# Nanobody recognition of a DUF86 domain-containing protein

The target is a DUF86 domain-containing protein from Planctomycetota, and the sequence used may represent a single domain.

Target sequence: MPRSEAQRLQDMRDACERIAGFLAGMDVDAFRADQRTIRAVLYDLVVLGEAAKGISPETRARFPHVPWKAVAGMKDVATHQYHGIMLELVWETVTVRVPELLRALT

Starting nanobody: DVQLQESGGGLVQAGGSLRLSCAASGSDTDFFERGWWRQAPGKEREFVARITFTGTTTLADSVKGRFTISIDSAENTLALQMNRLKPEDTAVYYCFADNGNKYWGQGTQVTVSS

Structure prediction before any mutation:
């Protein structure tokens, strides 16, 4: 069964909240050293990007300040990280962009 | 793909004002953040100001109270209002935008004479 727009929005909020939970109390040095947490946030960036990609133009119009195409691109951040050179971009994304997005969707 | 084009630079006396603009064009102009950096001769590029998609602004300490960053949503252009300019503000000013990929404009010269 295809997911509804409401389910996709909830998937996005849930992914943002999980990411915040995974990172609680961490600085970037702790994050670099925590392969389990790195893998967990990368998965939720894919979830977030895929859910955003499926949001209809009508639903996007309800959140006009959200940069929907840029949010959908978060899965590309996760994809590039497995080369190891993108960890700073992952950290920026999950500590800066994801909290701003959650606020905009709540 | 995205292209950024700055305008509004020039020569101004110390104490004067300038307003820089940055137009974005291309396939994806919805950004997480936009901003301004500057580079004086022989120095590294330094942060000036940023504004995020939620409207939150951050300015470098050296320009707080003198510069204001804004977006004209009707034209989707980024602006930097620069007041009470000082000779040390002389630099090439670059527009910056981030939609997951980072983009830079060609730069516009601002020269503040004493």
């Amino acid at each position: 069964m295809p997911r509804s727009e409401a389910q996709r929005l909830q998937d996005m909020r849930d992914a943002c909240e999980r990411i915040a939970g995974f990172l609680a109390g961490m600085d970037v040095d702790a994050f670099r050293a925590d392969q389990r947490t790195i893998r967990a946030v990368l998965y939720d960036l894919v979830v977030l990007g895929e859910a955003a990609k499926g949001i209809s133009p009508e639903t996007r119009a309800r959140f006009p300040h959200v940069p929907w195409k840029a949010v959908a691109g978060m899965k590309d951040v996760a994809t590039h990280q497995y080369h190891g050179i993108m960890l700073e971009l992952v950290w920026e994304t999950v500590t800066v962009r994801v909290p701003e997005l959650l606020r905009a969707l709540t | 793909d995205v292209q950024l084009q700055e305008s509004g630079g020039g020569l101004v006396q110390a104490g004067g004002s300038l307003r820089l603009s940055c137009a974005a064009s291309g396939s994806d102009t919805d950004f997480f953040e936009r901003g301004w950096w500057r580079q004086a001769p022989g120095k590294e590029r330094e942060f000036v100001a940023r504004i995020t998609f939620t409207g939150t602004t951050t300015l470098a300490d050296s320009v707080k109270g003198r510069f204001t960053i804004s977006i004209d949503s009707a034209e989707n252009t980024l602006a930097l209002q620069m007041n009470r300019l000082k000779p040390e503000d002389t630099a090439v000013y670059y527009c910056f935008a981030d939609n997951g990929n980072k983009y830079w404009g060609q730069g516009t010269q601002v020269t503040v004479s004493s």

The site on the target is mostly helical. It combines nonpolar residues, including Pro67, Ala70, Val71, Met74 and Leu101, with the charged Lys69, Glu92, Arg97 and Glu100. Numbering runs sequentially along each chain and follows no antibody scheme.

All structures and effects on binding described here are computed, not measured. Each step mutates the working design, the best nanobody up to that point, and is compared with it.

## 1. Phe31Leu and Phe32Tyr

Together, Phe31Leu and Phe32Tyr in CDR1 give a large predicted loss. In the starting binder, Phe31 only grazes target Pro67, while Phe32 rests against target Pro67, Ala70, Val71, Met74 and Arg97. The variant cannot be placed reliably on the target, and neither mutation can be blamed individually. Both are dropped.

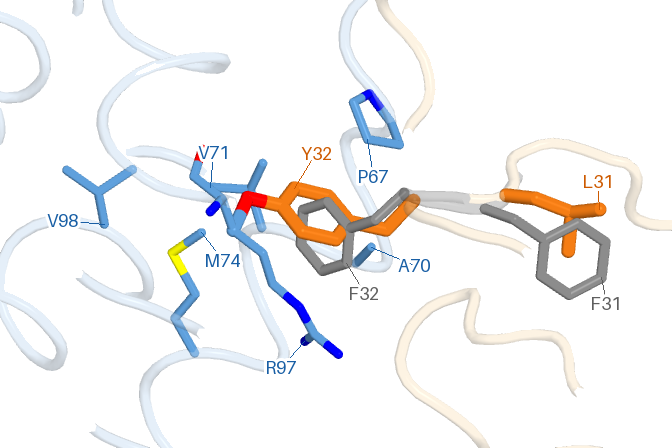
Phe31Leu and Phe32Tyr, with old side chains in gray, new ones in orange, and target residues including Pro67, Ala70, Met74 and Arg97 in blue. Throughout, dashed lines are the polar contacts of just the one model drawn; a bond that most other predictions lack is treated as absent in the text.

## 2. Asp28Gly and Thr54Met

Asp28Gly in CDR1 and Thr54Met in CDR2 leave predicted binding about the same. Glycine gives up the contact with target Lys69, while methionine keeps target Glu100 and also reaches Arg103 and Ala104. Elsewhere, binder Asp30 and Thr56 gain hydrogen bonds, but binder Glu33 loses its salt bridge to target Arg97, which now has the like charge of binder Lys102 nearby. These changes may offset one another. The starting design stays.

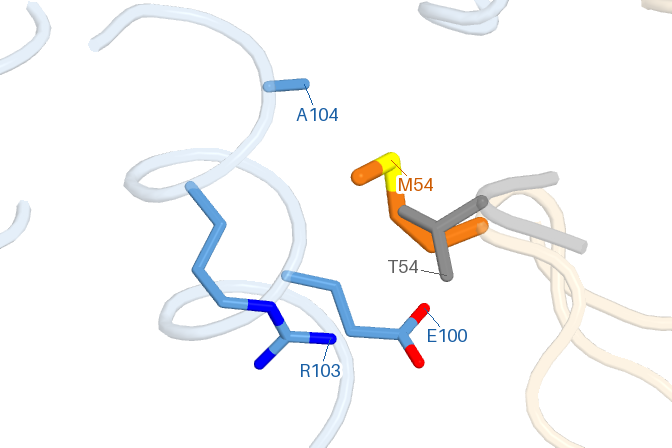
Thr54Met beside target Glu100, Arg103 and Ala104.

## 3. Phe32Lys

Phe32Lys is predicted to diminish binding sharply and is discarded. A flexible, charged chain replaces the ring, and no dependable binding mode emerges. The likely cost is lost nonpolar packing around target Pro67 and Met74, compounded by a positive charge near target Arg97.

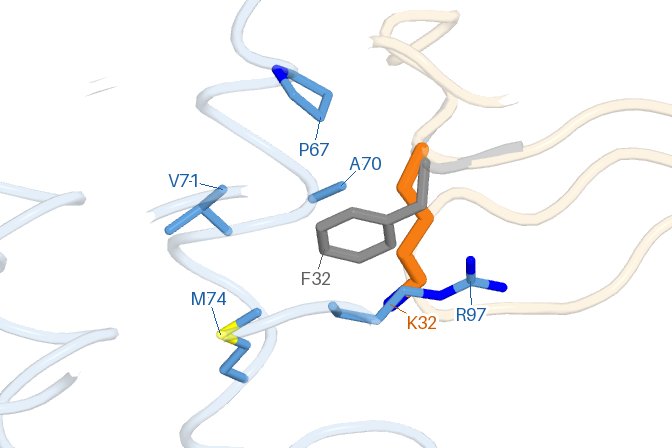
Phe32Lys laid onto the earlier design's pose, with target Pro67, Ala70, Val71, Met74 and Arg97.

## 4. Asp98Lys

A large predicted loss follows Asp98Lys in CDR3. The aspartate forms a salt bridge with target Arg97, despite lying near the like-charged target Glu92. The variant's placement is uncertain, but reversing the charge plausibly turns attraction to the arginine into repulsion. The binder keeps Asp98.

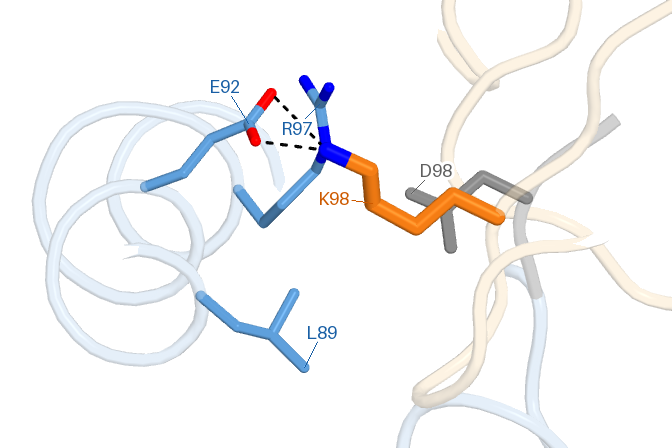
Asp98Lys with target Leu89, Glu92 and Arg97.

## 5. Thr52Tyr and Lys102Arg

Combining Thr52Tyr in CDR2 with Lys102Arg in CDR3 is predicted to diminish binding greatly. Beforehand, the threonine lies against target Glu100 and the lysine forms a salt bridge with target Glu92. Afterward, the complex is too uncertain to interpret. Tyrosine's bulk or arginine's different geometry could be responsible, and neither is kept.

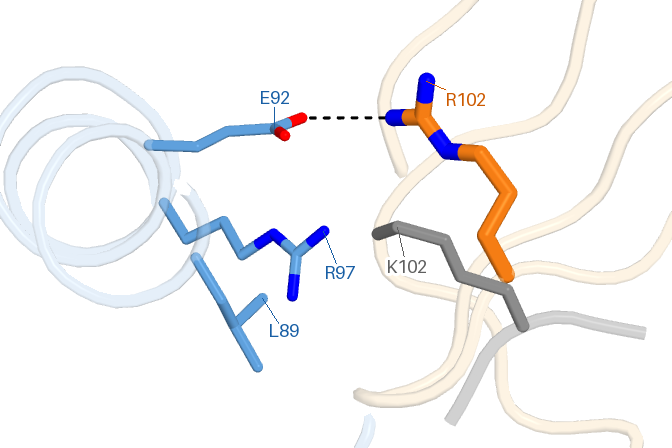
Lys102Arg with target Leu89, Glu92 and Arg97.

## 6. Asn99Leu

Asn99Leu in CDR3 brings a large predicted loss and is set aside. The asparagine only brushes target Ala70, so its contacts do not explain why the variant lacks a convincing fit. It may help shape the loop.

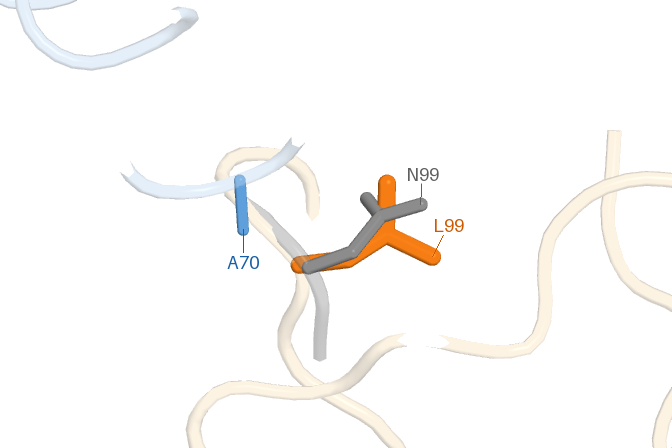
Asn99Leu beside target Ala70.

## 7. Asp98Glu

For Asp98Glu, the result is a predicted loss. Glutamate retains the salt bridge to target Arg97 and remains near target Glu92, so the contacts offer no clear cause. Perhaps the shorter aspartate positions the same charge with less strain. The starting sequence remains the working design.

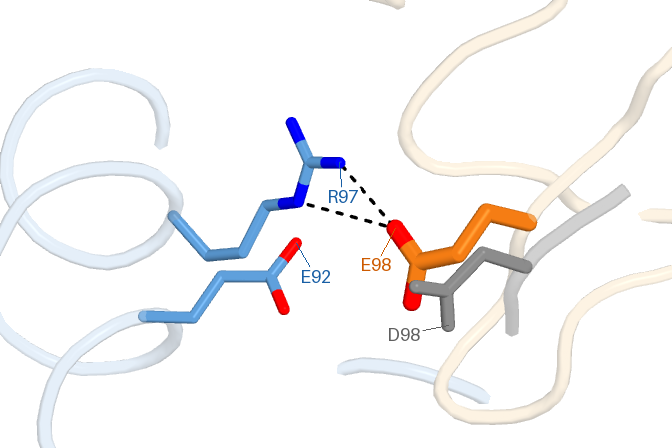
Asp98Glu with target Glu92 and Arg97.

## 8. Thr58Lys and Gly100Asn

Thr58Lys in CDR2 and Gly100Asn in CDR3 are together predicted to boost binding. Binder position 58 makes no lasting contact before or after. At binder position 100, where glycine also made none, asparagine hydrogen-bonds to the backbone of target Ala70 and leans on target Val77. Binder Thr54 gains a hydrogen bond to target Glu100, while binder Glu33 loses its salt bridge to target Arg97.

The new amide is the more obvious explanation, since it can meet a backbone polar group without adding charge, but it is not tested alone. Both mutations enter the working design.

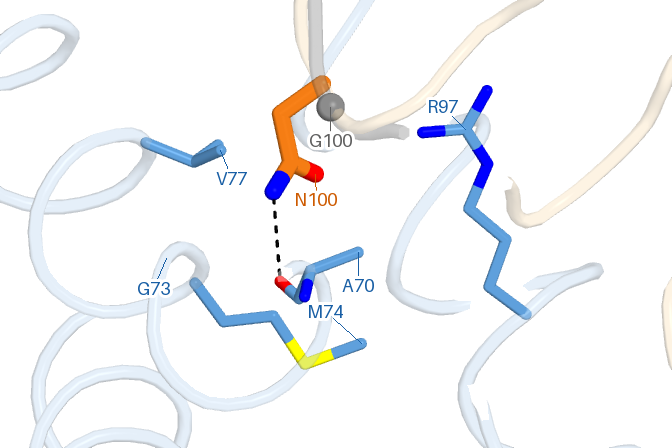
Gly100Asn with target Ala70, Gly73, Met74, Val77 and Arg97.

## 9. Phe32Trp and Phe53Glu

Pairing Phe32Trp with Phe53Glu in CDR2 produces a large predicted loss. Binder Phe53 ordinarily covers target Val66, Pro67, Glu100 and Leu101, adjoining the patch under binder Phe32. The variant has no trustworthy placement and is dropped. Tryptophan may be too large, or glutamate may be ill suited to a partly nonpolar surface that already carries an acid.

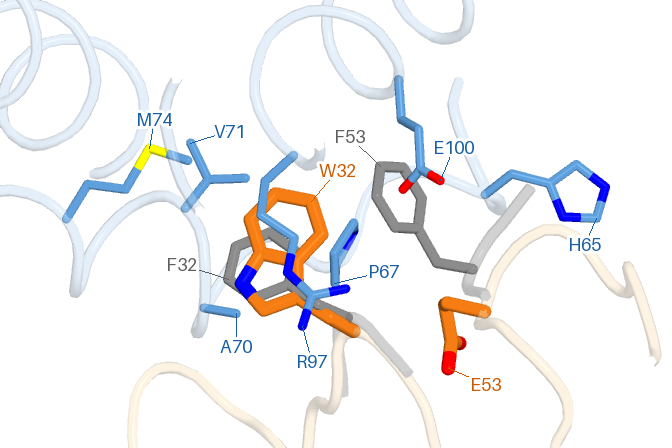
Phe32Trp and Phe53Glu with target residues including Pro67, Met74, Arg97 and Glu100.

## 10. Asp28Asn

Asp28Asn yields a predicted gain and is carried forward. Asparagine rests against target Lys69, as aspartate did. The difference appears at binder Asp30, which now also touches that lysine and hydrogen-bonds to the backbone of target Trp68 and Lys69. Removing an acid beside a lysine might seem unfavorable, but losing a neighboring negative charge may let Asp30 settle against the target backbone.

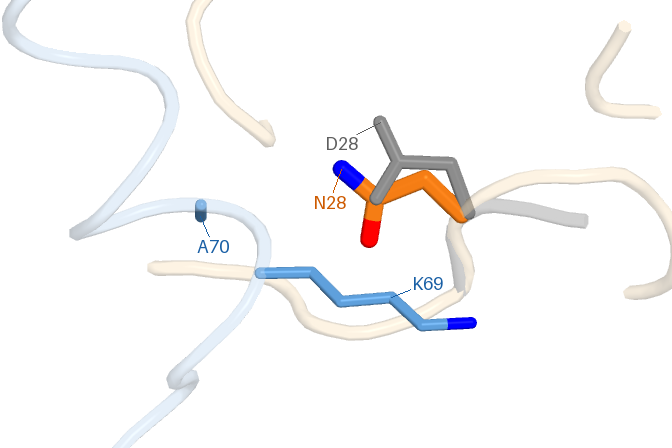
Asp28Asn beside target Lys69 and Ala70.

## 11. Phe53Leu

Phe53Leu is predicted to diminish binding substantially and is not retained. The ring's packing across target Val66, Pro67, Glu100 and Leu101 gives way to an ill-defined complex. Because leucine is also nonpolar, the result suggests that this patch needs phenylalanine's size or flat face as well as its hydrophobicity.

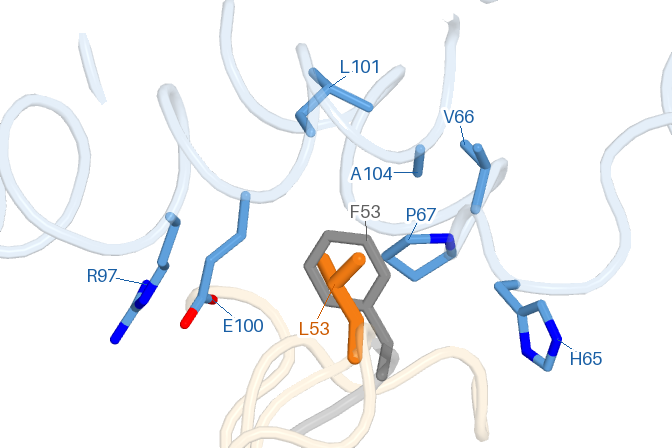
Phe53Leu with target residues including Val66, Pro67, Glu100 and Leu101.

## 12. Asp30Asn

With Asp30Asn in CDR1 comes a large predicted loss. Asparagine still meets target Pro67, but loses the packing against target Lys69 and the hydrogen bonds to the Trp68 and Lys69 backbone. Backbone NH groups at the start of a helix often favor a carboxylate, which probably explains why a similarly sized amide is a poor substitute. The aspartate stays.

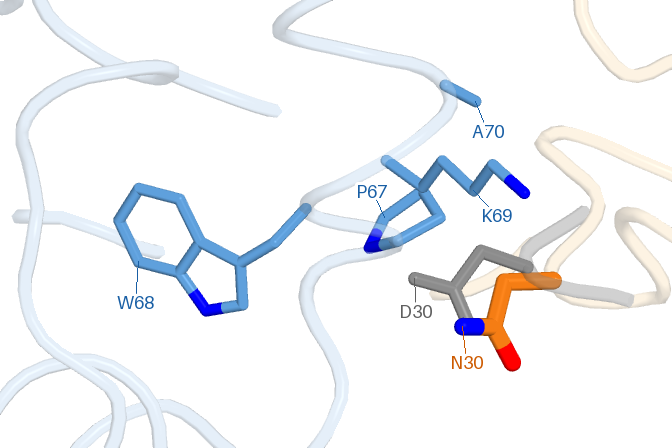
Asp30Asn with target Pro67, Trp68, Lys69 and Ala70.

## 13. Phe32Ile

Phe32Ile causes a large predicted loss, leaving the working design unchanged. No reliable arrangement is found for the variant. Although nonpolar, the smaller, branched isoleucine probably cannot span the target surface from Pro67 to Met74 and Arg97 as the ring does.

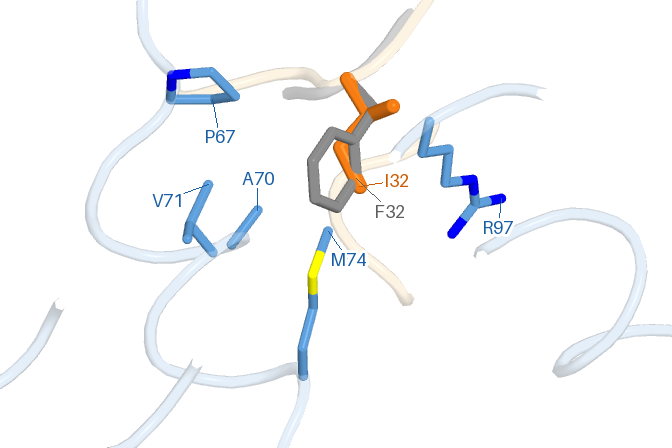
Phe32Ile with target Pro67, Ala70, Val71, Met74 and Arg97.

## 14. Asn28Thr and Asp30Glu

Asn28Thr with Asp30Glu is predicted to diminish binding. Threonine hardly reaches target Lys69. Glutamate preserves the contact with target Pro67 and the backbone hydrogen bonds, consistent with a preference for a carboxylate, but no longer packs against the lysine. Looser packing there may account for the loss, though the mutations' shares cannot be separated. Neither is adopted.

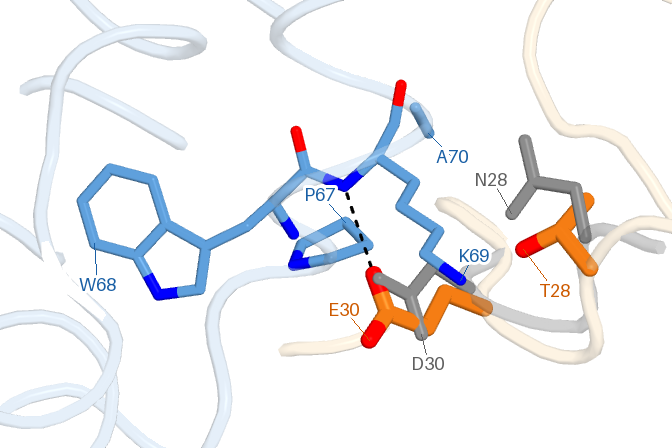
Asn28Thr and Asp30Glu with target Pro67, Trp68, Lys69 and Ala70.

## 15. Phe32Tyr and Thr52Ser

Predicted binding is essentially unchanged by Phe32Tyr with Thr52Ser. Tyrosine keeps most of the ring's contacts, losing target Val71 but adding a hydrogen bond to the backbone of target Ala70. Serine gives up threonine's hydrogen bond to target Glu100 and scarcely contacts it. Among other shifts, binder Thr54 loses its bond to that glutamate and binder Phe53 leaves target Leu101.

Tyrosine can thus be accommodated, which casts suspicion on Phe31Leu in step 1, although the surrounding sequence has since changed. The working design stands.

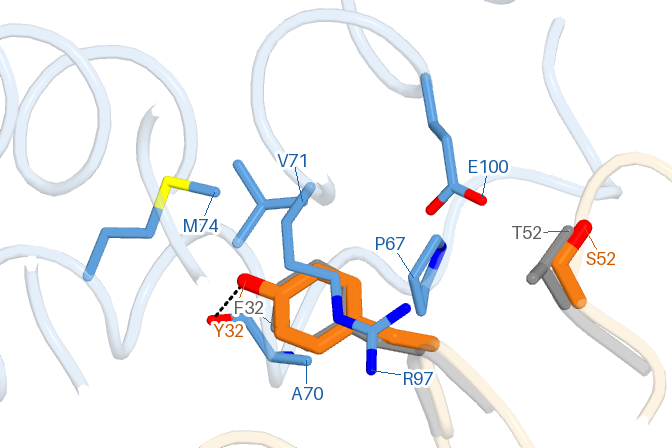
Phe32Tyr and Thr52Ser with target residues including Ala70, Val71, Arg97 and Glu100.

## 16. Phe53Asp

Phe53Asp leads to a large predicted loss and is rejected. The variant cannot be positioned with confidence. A short acid would presumably leave target Val66, Pro67 and Leu101 uncovered while repelling target Glu100.

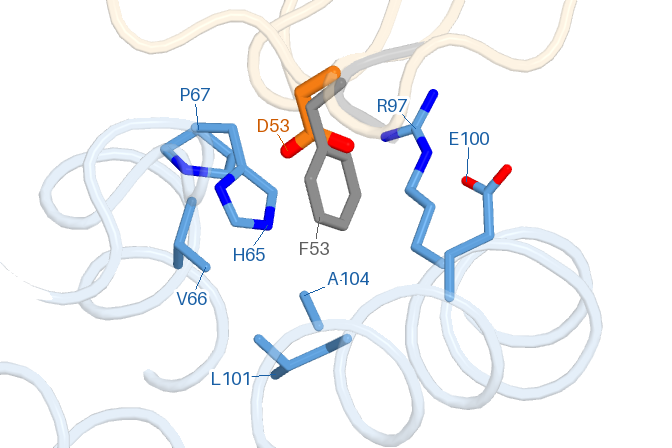
Phe53Asp laid onto the earlier design's pose, with target residues including Val66, Pro67, Glu100 and Leu101.

## 17. Thr54Tyr and Lys102Asp

Thr54Tyr and Lys102Asp are jointly predicted to diminish binding severely. In the working design, the threonine hydrogen-bonds to target Glu100, and the lysine pairs with target Glu92 while lying near target Arg97. The variant's contacts are unresolved. Repulsion between the new aspartate and Glu92 is a plausible cause, as is crowding by tyrosine. Both mutations are discarded.

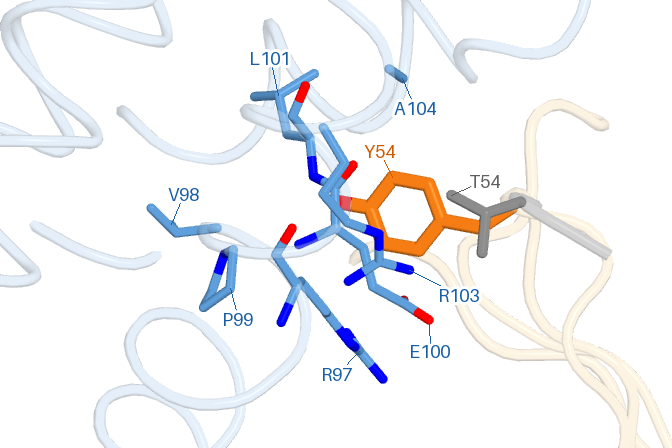
Thr54Tyr laid onto the earlier design's pose, with target residues including Glu100, Arg103 and Ala104.

## 18. Phe53His

The outcome of Phe53His is a large predicted loss, so phenylalanine remains. Histidine offers a flat ring, yet the variant finds no well-defined position. Its smaller, more polar side chain probably matches target Val66, Pro67 and Leu101 poorly.

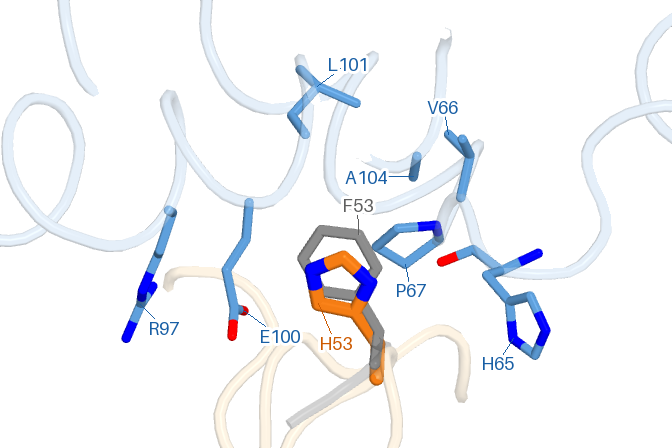
Phe53His with target residues including Val66, Pro67, Glu100 and Leu101.

## The resulting design

The best design carries Asp28Asn, Thr58Lys and Gly100Asn. It shows a large predicted gain over the start, and its interface is modelled with moderate confidence.

Final sequence: DVQLQESGGGLVQAGGSLRLSCAASGSNTDFFERGWWRQAPGKEREFVARITFTGTTKLADSVKGRFTISIDSAENTLALQMNRLKPEDTAVYYCFADNNNKYWGQGTQVTVSS

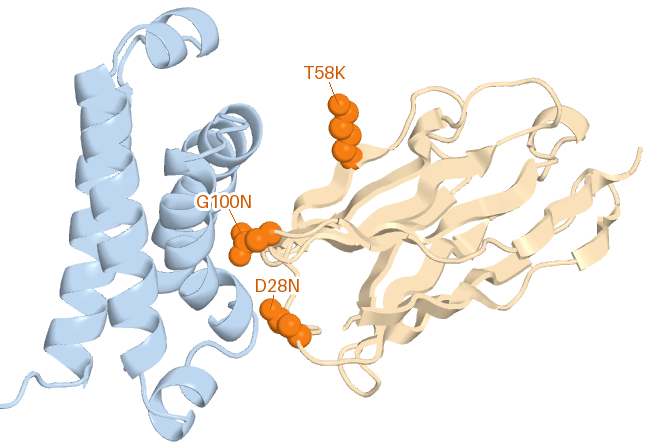
The whole final complex, with the target in pale blue, the binder in pale orange and side chains that differ from the start as orange spheres.

## What this target wants from a binder

The predictions favor aromatic rings at binder positions 32 and 53, covering the nonpolar surface around target Pro67. Position 53 prefers phenylalanine to leucine, histidine or aspartate. Position 32 accepts tyrosine in one combination, but disfavors lysine and isoleucine.

Around these rings, the predictions favor closely fitted polar groups. Binder Asp30 offers a carboxylate to the backbone of target Trp68 and Lys69, helped by a neutral asparagine at binder position 28. Binder Asp98 pairs with target Arg97 and fares better than glutamate or lysine. Less directly supported, because they are changed only alongside other residues, are binder Asn100 against target Ala70 and Val77, binder Thr52 and Thr54 at target Glu100, and binder Lys102 opposite target Glu92.

On these predictions, the binder changes to avoid are shrinking or charging either ring, neutralizing Asp30, reversing the charge of Asp98 and placing leucine at position 99, even though that position makes little contact.